Single substitutions in a minibinder against Kin of IRRE-like protein 3

The target was Kin of IRRE-like protein 3.

Target sequence: GSSGSSGTLTVNGPPIISSTQTQHALHGEKGQIKCFIRSTPPPDRIAWSWKENVLESGTSGRYTVETISTEEGVISTLTISNIVRADFQTIYNCTAWNSFGSDTEIIRLKEQGSEMSGPSSG

Starting binder sequence: NHHHHRRLHREIERVINQIRRLYQNSPEFDADRLARLMRQLMALVPEAGLLDDEIERLGRRIFYYIRQGDAQKFDAAFYQFIKQVYRQMRQQ

This is the structural model for those sequences.
């Protein structure tokens, strides 16, 4: 056995992305899409992509990517400064890489309130 | 229920890791032990409120591949299964 290791070790493998595949935003306001990544070893790269765009970090146009490491994994947030209607027709991809492989999660934005106001109708 | 679900989430993650270690560390595909651990996992998932149609379908496929000794298909199905479990956890 390895010195310094416990008997219940985290297992190496490709990243596992487990984000909610439908996330919500309001037209005309700031929107955020979150990507939850469990990765052992930690990711070498994380990238957001949509249409022909790719953004790994920082700000480009309306879009900002921020990434936070936590004990339970990595959270990458794509912030869209002003949601336009086309954003609800756009497919956003979150991809993470480590030395064992990669994973991609496909996330769609839905306009909040488009699923009907439950209290008003009921 | 949040406290109950948080405890169950941790237990589910522990069993997931036991399955991954067994699969990656065994020189052979240990169908019997994988099946026992998968049964444990499938008992915990509904108790935690995480079961959906996709998890149920993937669970059935995983048991089928375990019975067939199909390591590659087991691995692919289990990967998708744990992704969906984590997605459901996030919604709680």
């Amino acid at each position: 056995g390895s010195s310094g290791s416990s008997g219940t070790l985290t297992v190496n493998g490709p990243p596992i992305i487990s984000s909610t595949q439908t996330q919500h935003a309001l037209h005309g306001e700031k929107g955020q899409i979150k990507c939850f990544i469990r990765s052992t070893p930690p990711p070498d790269r994380i990238a957001w992509s949509w249409k022909e765009n790719v953004l790994e970090s920082g700000t480009s146009g309306r879009y900002t990517v921020e990434t936070i490491s936590t004990e339970e994994g990595v959270i990458s947030t794509l912030t869209i400064s002003n949601i336009v209607r086309a954003d609800f027709q756009t497919i956003y991809n979150c991809t993470a890489w480590n030395s064992f492989g990669s994973d991609t999660e496909i996330i769609r934005l839905k306009e909040q309130g488009s699923e009907m106001s439950g209290p008003s109708s009921g | 229920n949040h406290h109950h679900h948080r405890r169950l989430h941790r237990e589910i993650e522990r069993v997931i890791n036991q399955i991954r270690r067994l699969y990656q560390n065994s020189p052979e595909f240990d169908a019997d032990r994988l099946a026992r651990l998968m049964r444990q996992l499938m008992a915990l998932v509904p108790e935690a409120g995480l079961l959906d149609d996709e998890i149920e379908r993937l669970g059935r496929r995983i048991f089928y591949y375990i019975r067939q000794g199909d390591a590659q298909k087991f691995d692919a199905a289990f990967y998708q299964f744990i992704k969906q479990v984590y997605r459901q956890m996030r919604q709680q």

All structures and effects on binding were computed, and none was tested experimentally.

Design 1. For the Lys83→Ser variant, predicted affinity declined sharply. In the starting binder, Lys83 on helix 4 formed a hydrogen bond to the backbone of target Ile17 and a salt bridge with target Asp103. With serine, the binder could not be placed reliably on the target. A short, neutral side chain probably could replace neither the reach nor the charge of lysine. The starting binder remained the parent sequence.

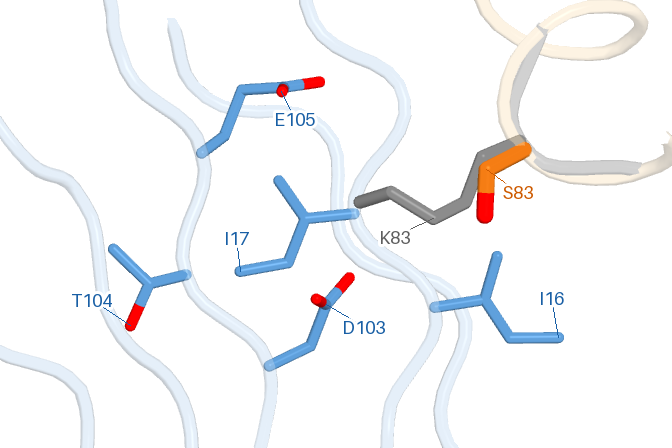
Lys83→Ser overlaid on the parent pose, with the old side chain in gray, the new one in orange, and target residues, including Ile17 and Asp103, in blue. These views use one predicted model apiece and draw its polar contacts as dashes; the text counts only contacts that most of the models share.

Design 2. With Ala35→Arg, the binder's modeled hold on the target was essentially unchanged. Neither residue made a lasting target contact from this helix 2 position, so the added charge apparently had no partner. The substitution was not kept.

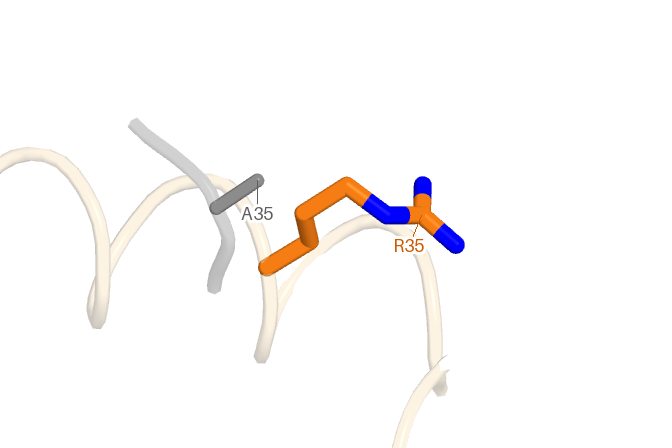
Ala35→Arg, with no target residue near enough to be drawn.

Design 3. Predicted binding after Lys83→Arg was worse than that of the parent sequence. Arginine preserved the positive charge, yet no dependable bound arrangement emerged. Its broad guanidinium group may fit poorly where the compact amine of lysine linked the Ile17 backbone and Asp103 of the target. Charge alone appeared insufficient, and lysine was retained.

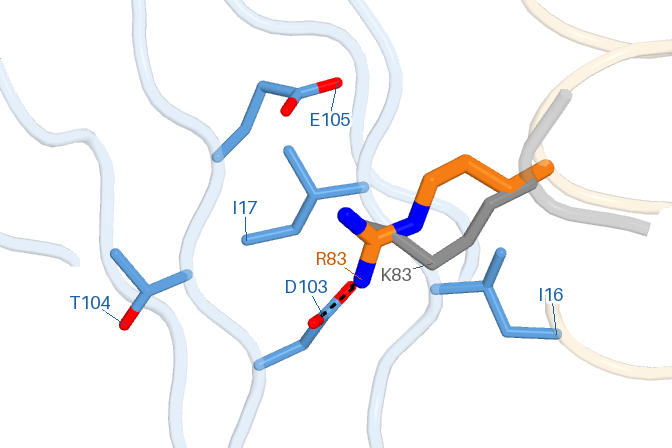
Lys83→Arg beside target Ile17, Asp103 and Glu105.

Design 4. The binder carrying Glu13→Met was predicted to underperform the parent sequence and was set aside. Glu13, on binder helix 1, had formed a salt bridge with target Arg38. Methionine cannot pair with a charge in this way, which may explain why the variant's placement became uncertain.

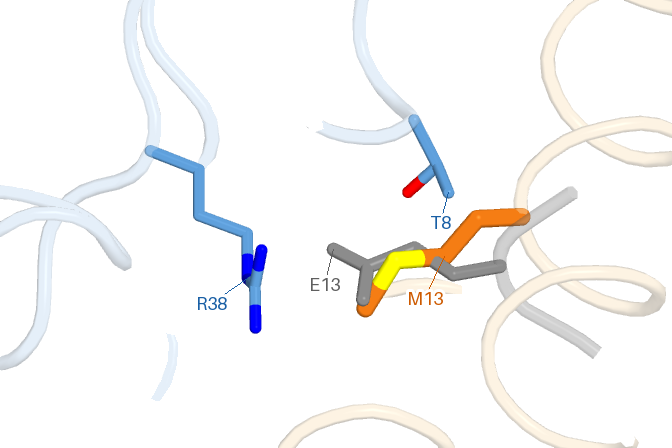
Glu13→Met with target Thr8 and Arg38.

Design 5. The computed interface for Glu13→Leu was likely worse than that of the parent sequence. Leucine also removed the acidic partner of target Arg38 and left the binding mode unresolved. The similar results for a flexible and a branched hydrophobic residue suggested that, in this parent, the loss of charge or polarity mattered more than shape. Glutamate stayed.

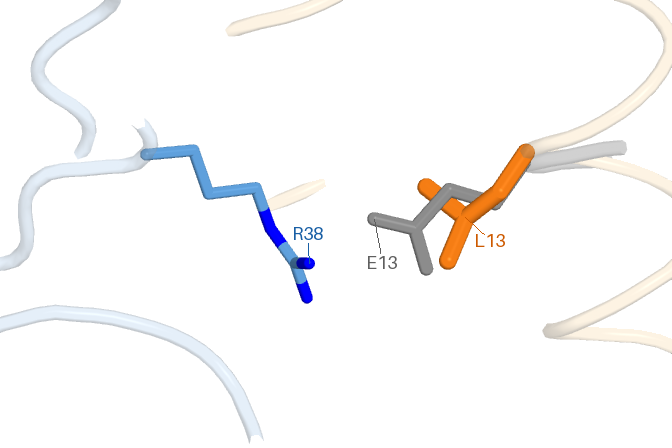
Glu13→Leu with target Arg38.

Design 6. The Lys83→Asn variant's predicted grip on the target was far looser than before, and it was discarded. No well-defined complex was obtained. Asparagine can donate hydrogen bonds, but it has no charge to offer target Asp103 and was probably too short to reach the backbone of target Ile17.

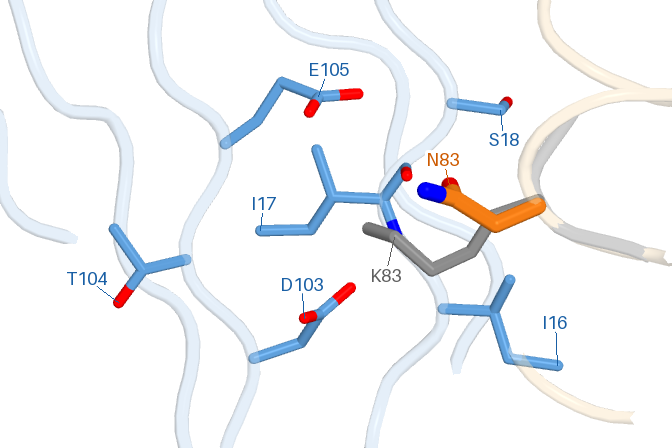
Lys83→Asn superimposed on the parent pose, near target Ile17, Ser18 and Asp103.

Design 7. For the Arg20→Leu variant, expected affinity fell steeply. Arg20 on binder helix 1 had rested against target Val11, whereas the variant had no reliable docked position. Leucine would ordinarily suit a valine neighbor, so that contact did not explain the size of the loss. Arginine was retained.

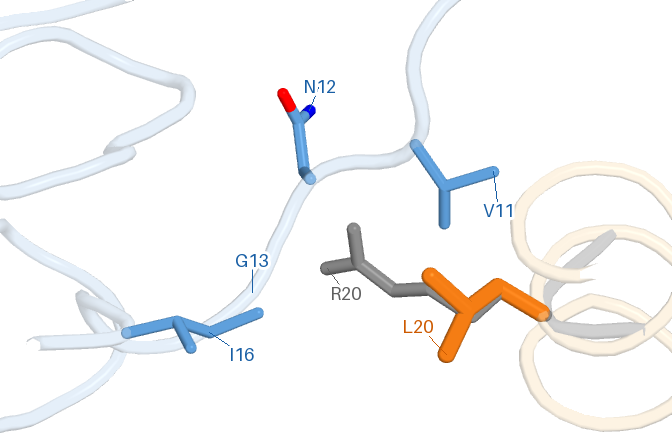
Arg20→Leu overlaid on the parent pose, with target Val11, Asn12, Gly13 and Ile16.

Design 8. With Tyr79→His, the binder's predicted hold tightened greatly. Tyr79 on binder helix 4 had lain against target Ile16 and Asp103, hydrogen bonding to Asp103 and to the backbone of target Pro15. Histidine kept all of these except the Pro15 bond. Elsewhere, binder Asn17 and Arg90 gained hydrogen bonds to the backbones of target Thr10 and Ser18, respectively, while binder Glu13 lost its salt bridge with target Arg38. The smaller ring may have let the helices settle more favorably while still serving both a hydrophobic and an acidic neighbor. This design became the parent sequence.

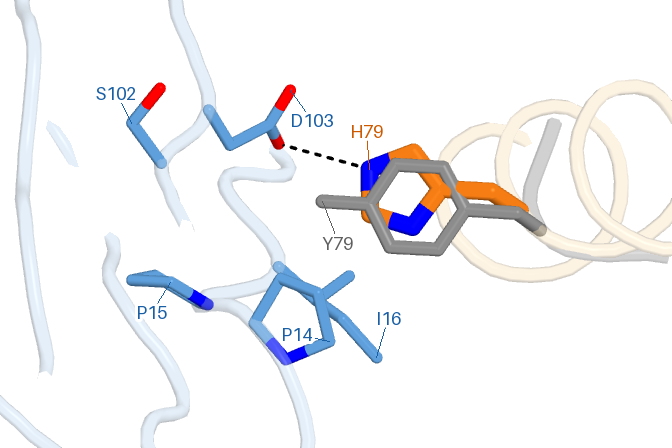
Tyr79→His among target Pro14, Pro15, Ile16, Ser102 and Asp103.

Design 9. Modeled binding after Gln88→Asn was on par with that of the new parent sequence. Although the position lay on binder helix 4, neither amide engaged the target consistently, which probably made the shortening immaterial. It was not carried forward.

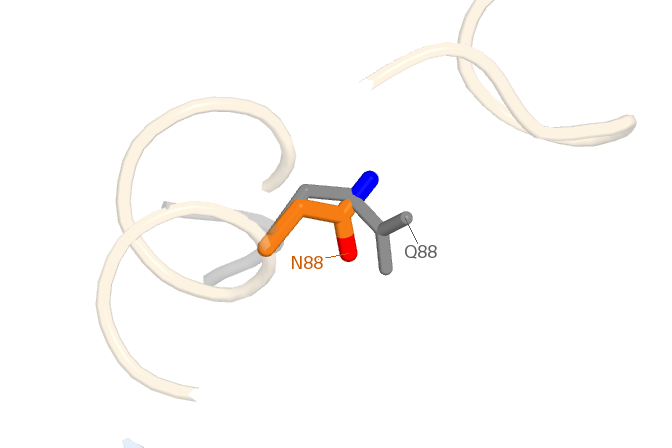
Gln88→Asn, with no target residue within drawing range.

Design 10. The Arg87→Glu binder was predicted to fall far short of the parent sequence and was dropped. From binder helix 4, Arg87 had contacted target Ser18, Ser19 and Gln21, hydrogen bonded to the Ser19 backbone and formed a salt bridge with target Glu105. Glutamate kept only the packing against Ser19 and added a hydrogen bond to target Thr20. Binder Arg90 also lost its bond to the backbone of target Ser18. The new bond evidently did not offset the reduced packing and the charge reversal near an acidic residue.

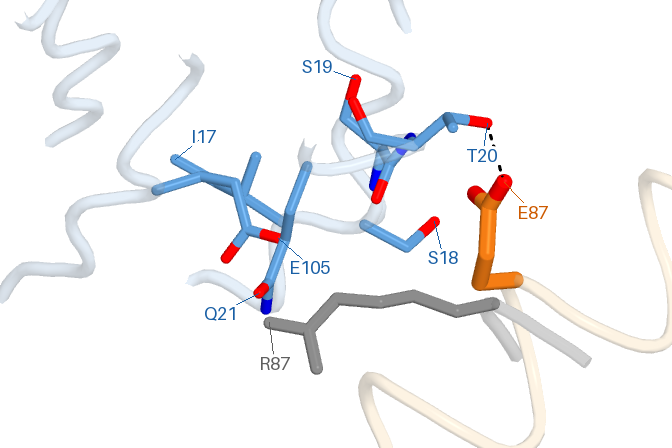
Arg87→Glu with target Ser18, Ser19, Thr20, Gln21 and Glu105.

Design 11. The modeled interface for Gln24→Asn was likely about as favorable as that of the parent sequence. At this helix 1 position, both amides hydrogen bonded to the backbone of target Asn12. The salt bridge between binder Glu13 and target Arg38 reappeared without a clear benefit, suggesting that it was not decisive in this background. The parent was unchanged.

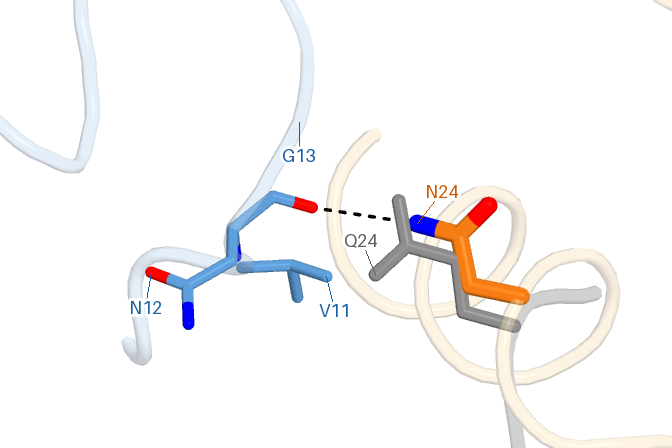
Gln24→Asn beside target Val11, Asn12 and Gly13.

Design 12. The Gln24→Val variant's computed grip was neither clearly tighter nor looser than before. Valine gave up the hydrogen bond to the backbone of target Asn12 and instead leaned on target Val11. Either the hydrophobic contact compensated for the polar one, or the position contributed little. Glutamine was kept.

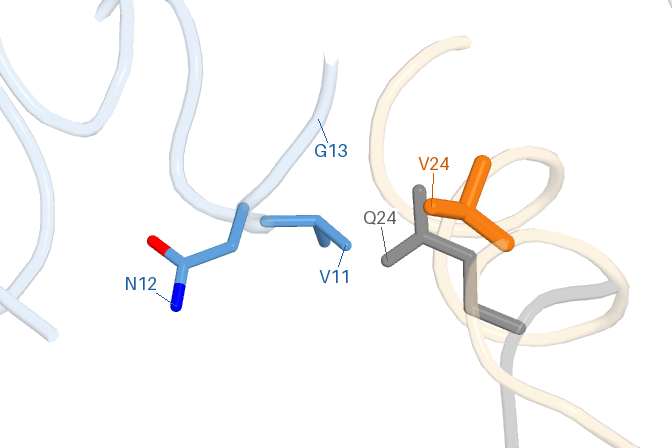
Gln24→Val beside target Val11, Asn12 and Gly13.

Design 13. For the Arg33→Ala variant, predicted affinity held steady. This helix 2 position had no persistent contact with the target before or after truncation, consistent with a location outside the interface. The substitution was not adopted.

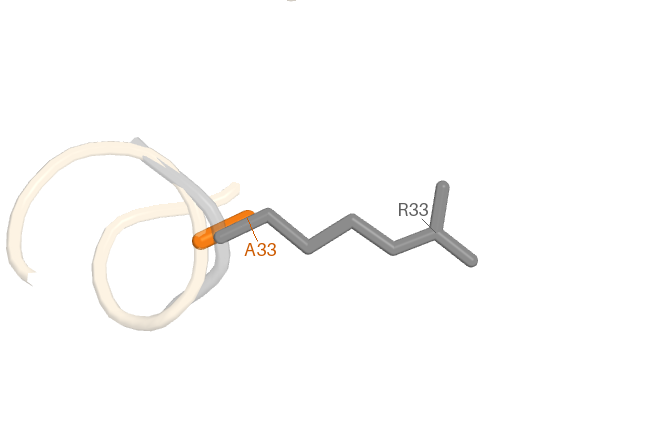
Arg33→Ala, with no target residue close enough to appear.

Design 14. With Lys83→Asn, now made in the His79 background, the modeled hold loosened drastically. In this parent, binder Lys83 lay against target Ile17, bonded to its backbone and formed salt bridges with both target Asp103 and Glu105. Asparagine again left the binder without a credible bound position. Histidine at binder position 79 apparently had not relieved the need for lysine, which was retained.

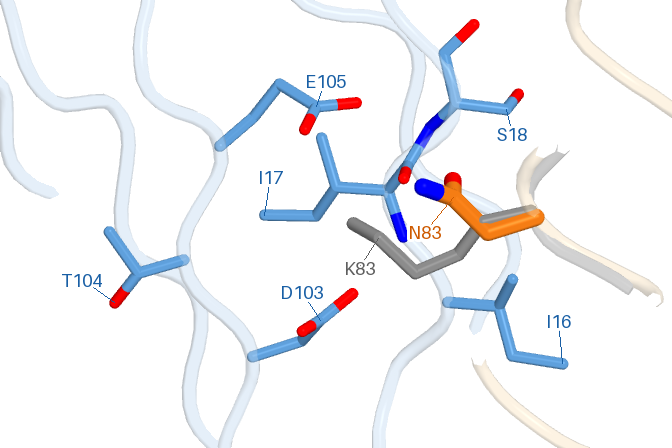
Lys83→Asn overlaid on the parent pose, with target Ile17, Asp103 and Glu105.

Design 15. Predicted binding after Arg90→Leu was better than that of the parent sequence. Arg90, near the end of binder helix 4, had hydrogen bonded to target Ser18 and contacted target Phe36, but it sat close to the positive charge of target Arg38. Leucine fitted against target Ser18, Ser19 and Phe36. Relief of charge repulsion and a nonpolar partner for the aromatic ring probably outweighed the lost hydrogen bonds. The gain came even though binder Lys83 no longer packed against target Ile17 and binder Arg87 lost its contacts with target Ser19. This design became the parent sequence.

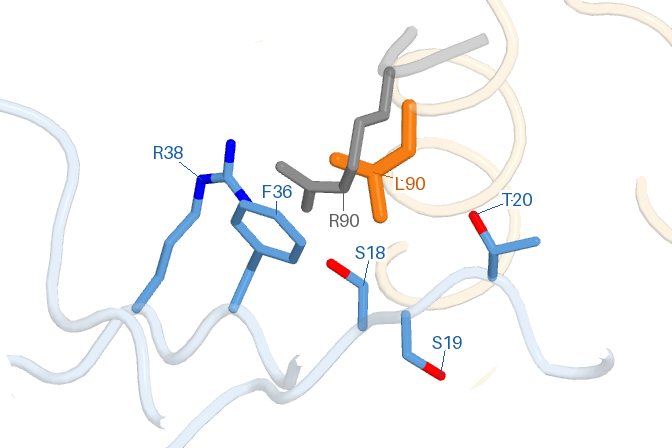
Arg90→Leu with target Ser18, Ser19, Phe36 and Arg38.

Design 16. The Lys83→Gln binder was predicted to underperform the new parent sequence by a wide margin and was rejected. Its placement on the target could not be established. Glutamine reaches farther than serine or asparagine but is likewise neutral, so the loss of the salt bridges to target Asp103 and Glu105 was a plausible cause.

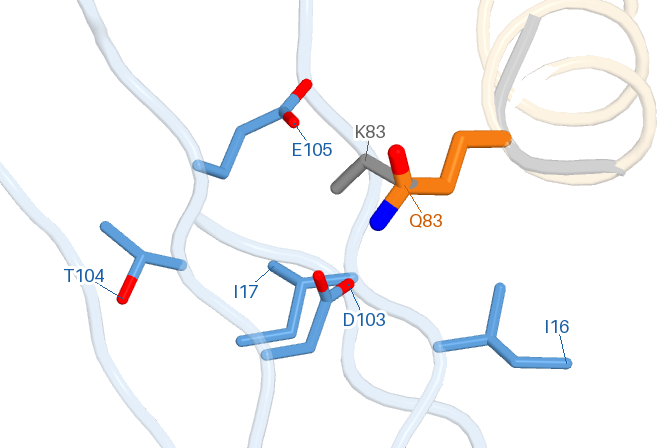
Lys83→Gln superimposed on the parent pose, near target Ile17, Asp103 and Glu105.

Design 17. The computed interface for Glu11→Gln was likely equivalent to that of the parent sequence. Neither side chain at this helix 1 position maintained contact with the target, so the charge appeared dispensable for binding. The parent was left as it was.

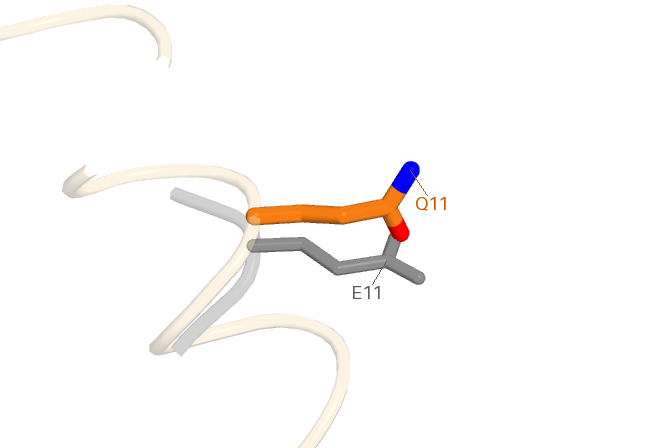
Glu11→Gln, with no target residue near enough to be shown.

Design 18. The Tyr86→Arg variant's expected grip was much looser than before. Tyr86 on binder helix 4 had packed against target Ile16 and Arg38, and the variant yielded no trustworthy complex. Arginine probably both removed a useful aromatic surface and brought a like charge toward target Arg38. Tyrosine stayed.

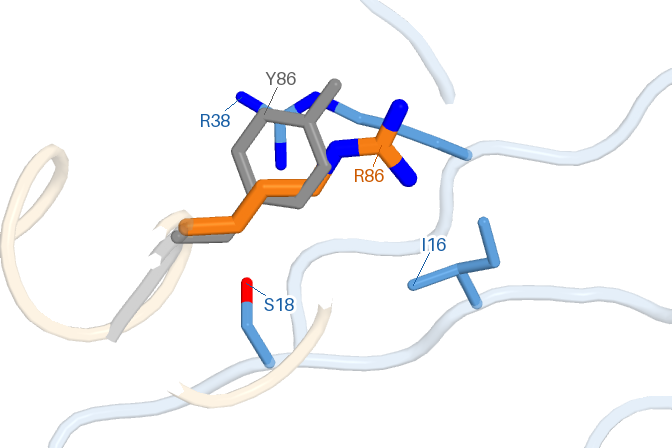
Tyr86→Arg overlaid on the parent pose, with target Ile16, Ser18 and Arg38.

Design 19. For the Arg87→Val variant, predicted affinity declined sharply. Binder Arg87 had contacted target Ser18 and Gln21 and paired with target Glu105, whereas valine touched target Ser18, Ser19 and Thr20. Binder Leu90 lost its packing against both serines, although binder Asn17 gained a contact with target Val11. Both valine and glutamate at position 87 forfeited the links to target Gln21 and Glu105, pointing to a need for length and positive charge. The substitution was not kept.

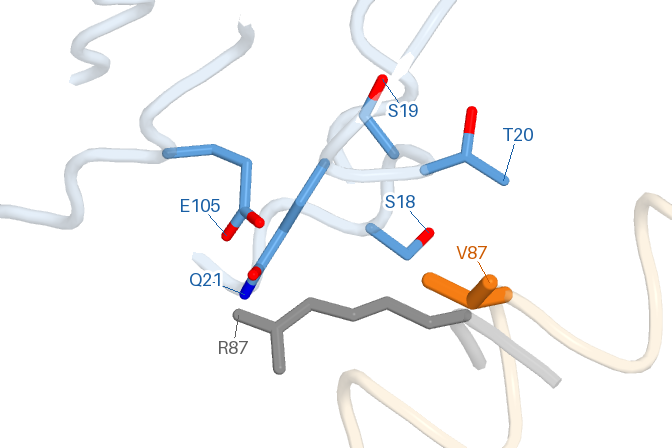
Arg87→Val with target Ser18, Ser19, Thr20, Gln21 and Glu105.

The best binder overall was design 15, Tyr79→His/Arg90→Leu, which had a confidently modeled interface and was predicted to bind far better than the starting sequence.

Final binder sequence: NHHHHRRLHREIERVINQIRRLYQNSPEFDADRLARLMRQLMALVPEAGLLDDEIERLGRRIFYYIRQGDAQKFDAAFHQFIKQVYRQMLQQ

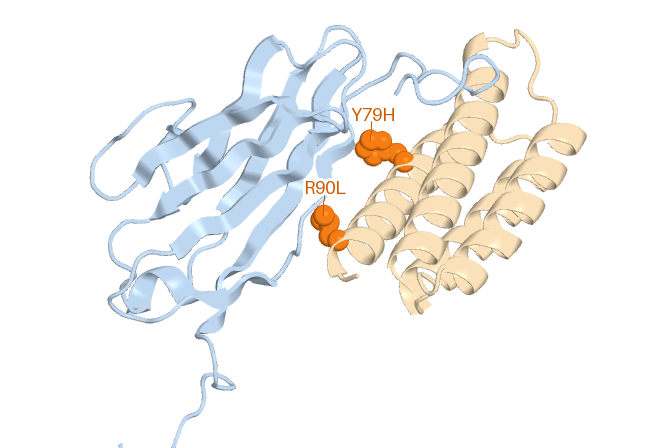
The final complex, with the target in pale blue, the binder in pale orange and the side chains introduced by Tyr79→His/Arg90→Leu as orange spheres.

The predictions favored an interface carried mainly by binder helix 4, with charges matched to two different regions of the target. Facing target Asp103 and Glu105, they favored lysine at binder position 83, where even arginine fell short, and a long, positive arginine at 87. Near target Phe36 and Arg38, they favored uncharged packing residues, tyrosine at 86 and leucine at 90, and arginine was worse at both. At 79, a small polar ring was preferred to tyrosine against target Ile16 and Asp103. Binder Ile82 also covered target Ile16 but was not varied.

On helix 1, binder Arg20 and the untested Arg21 lay against target Val11. The predictions argued against leucine at 20 and, in the starting background, against hydrophobic residues at 13, while the substitutions tried at 11, 24, 33, 35 and 88 made little difference. Above all, they favored keeping binder Arg20, Lys83, Tyr86 and Arg87, using histidine at 79, and avoiding positive charge beside target Arg38.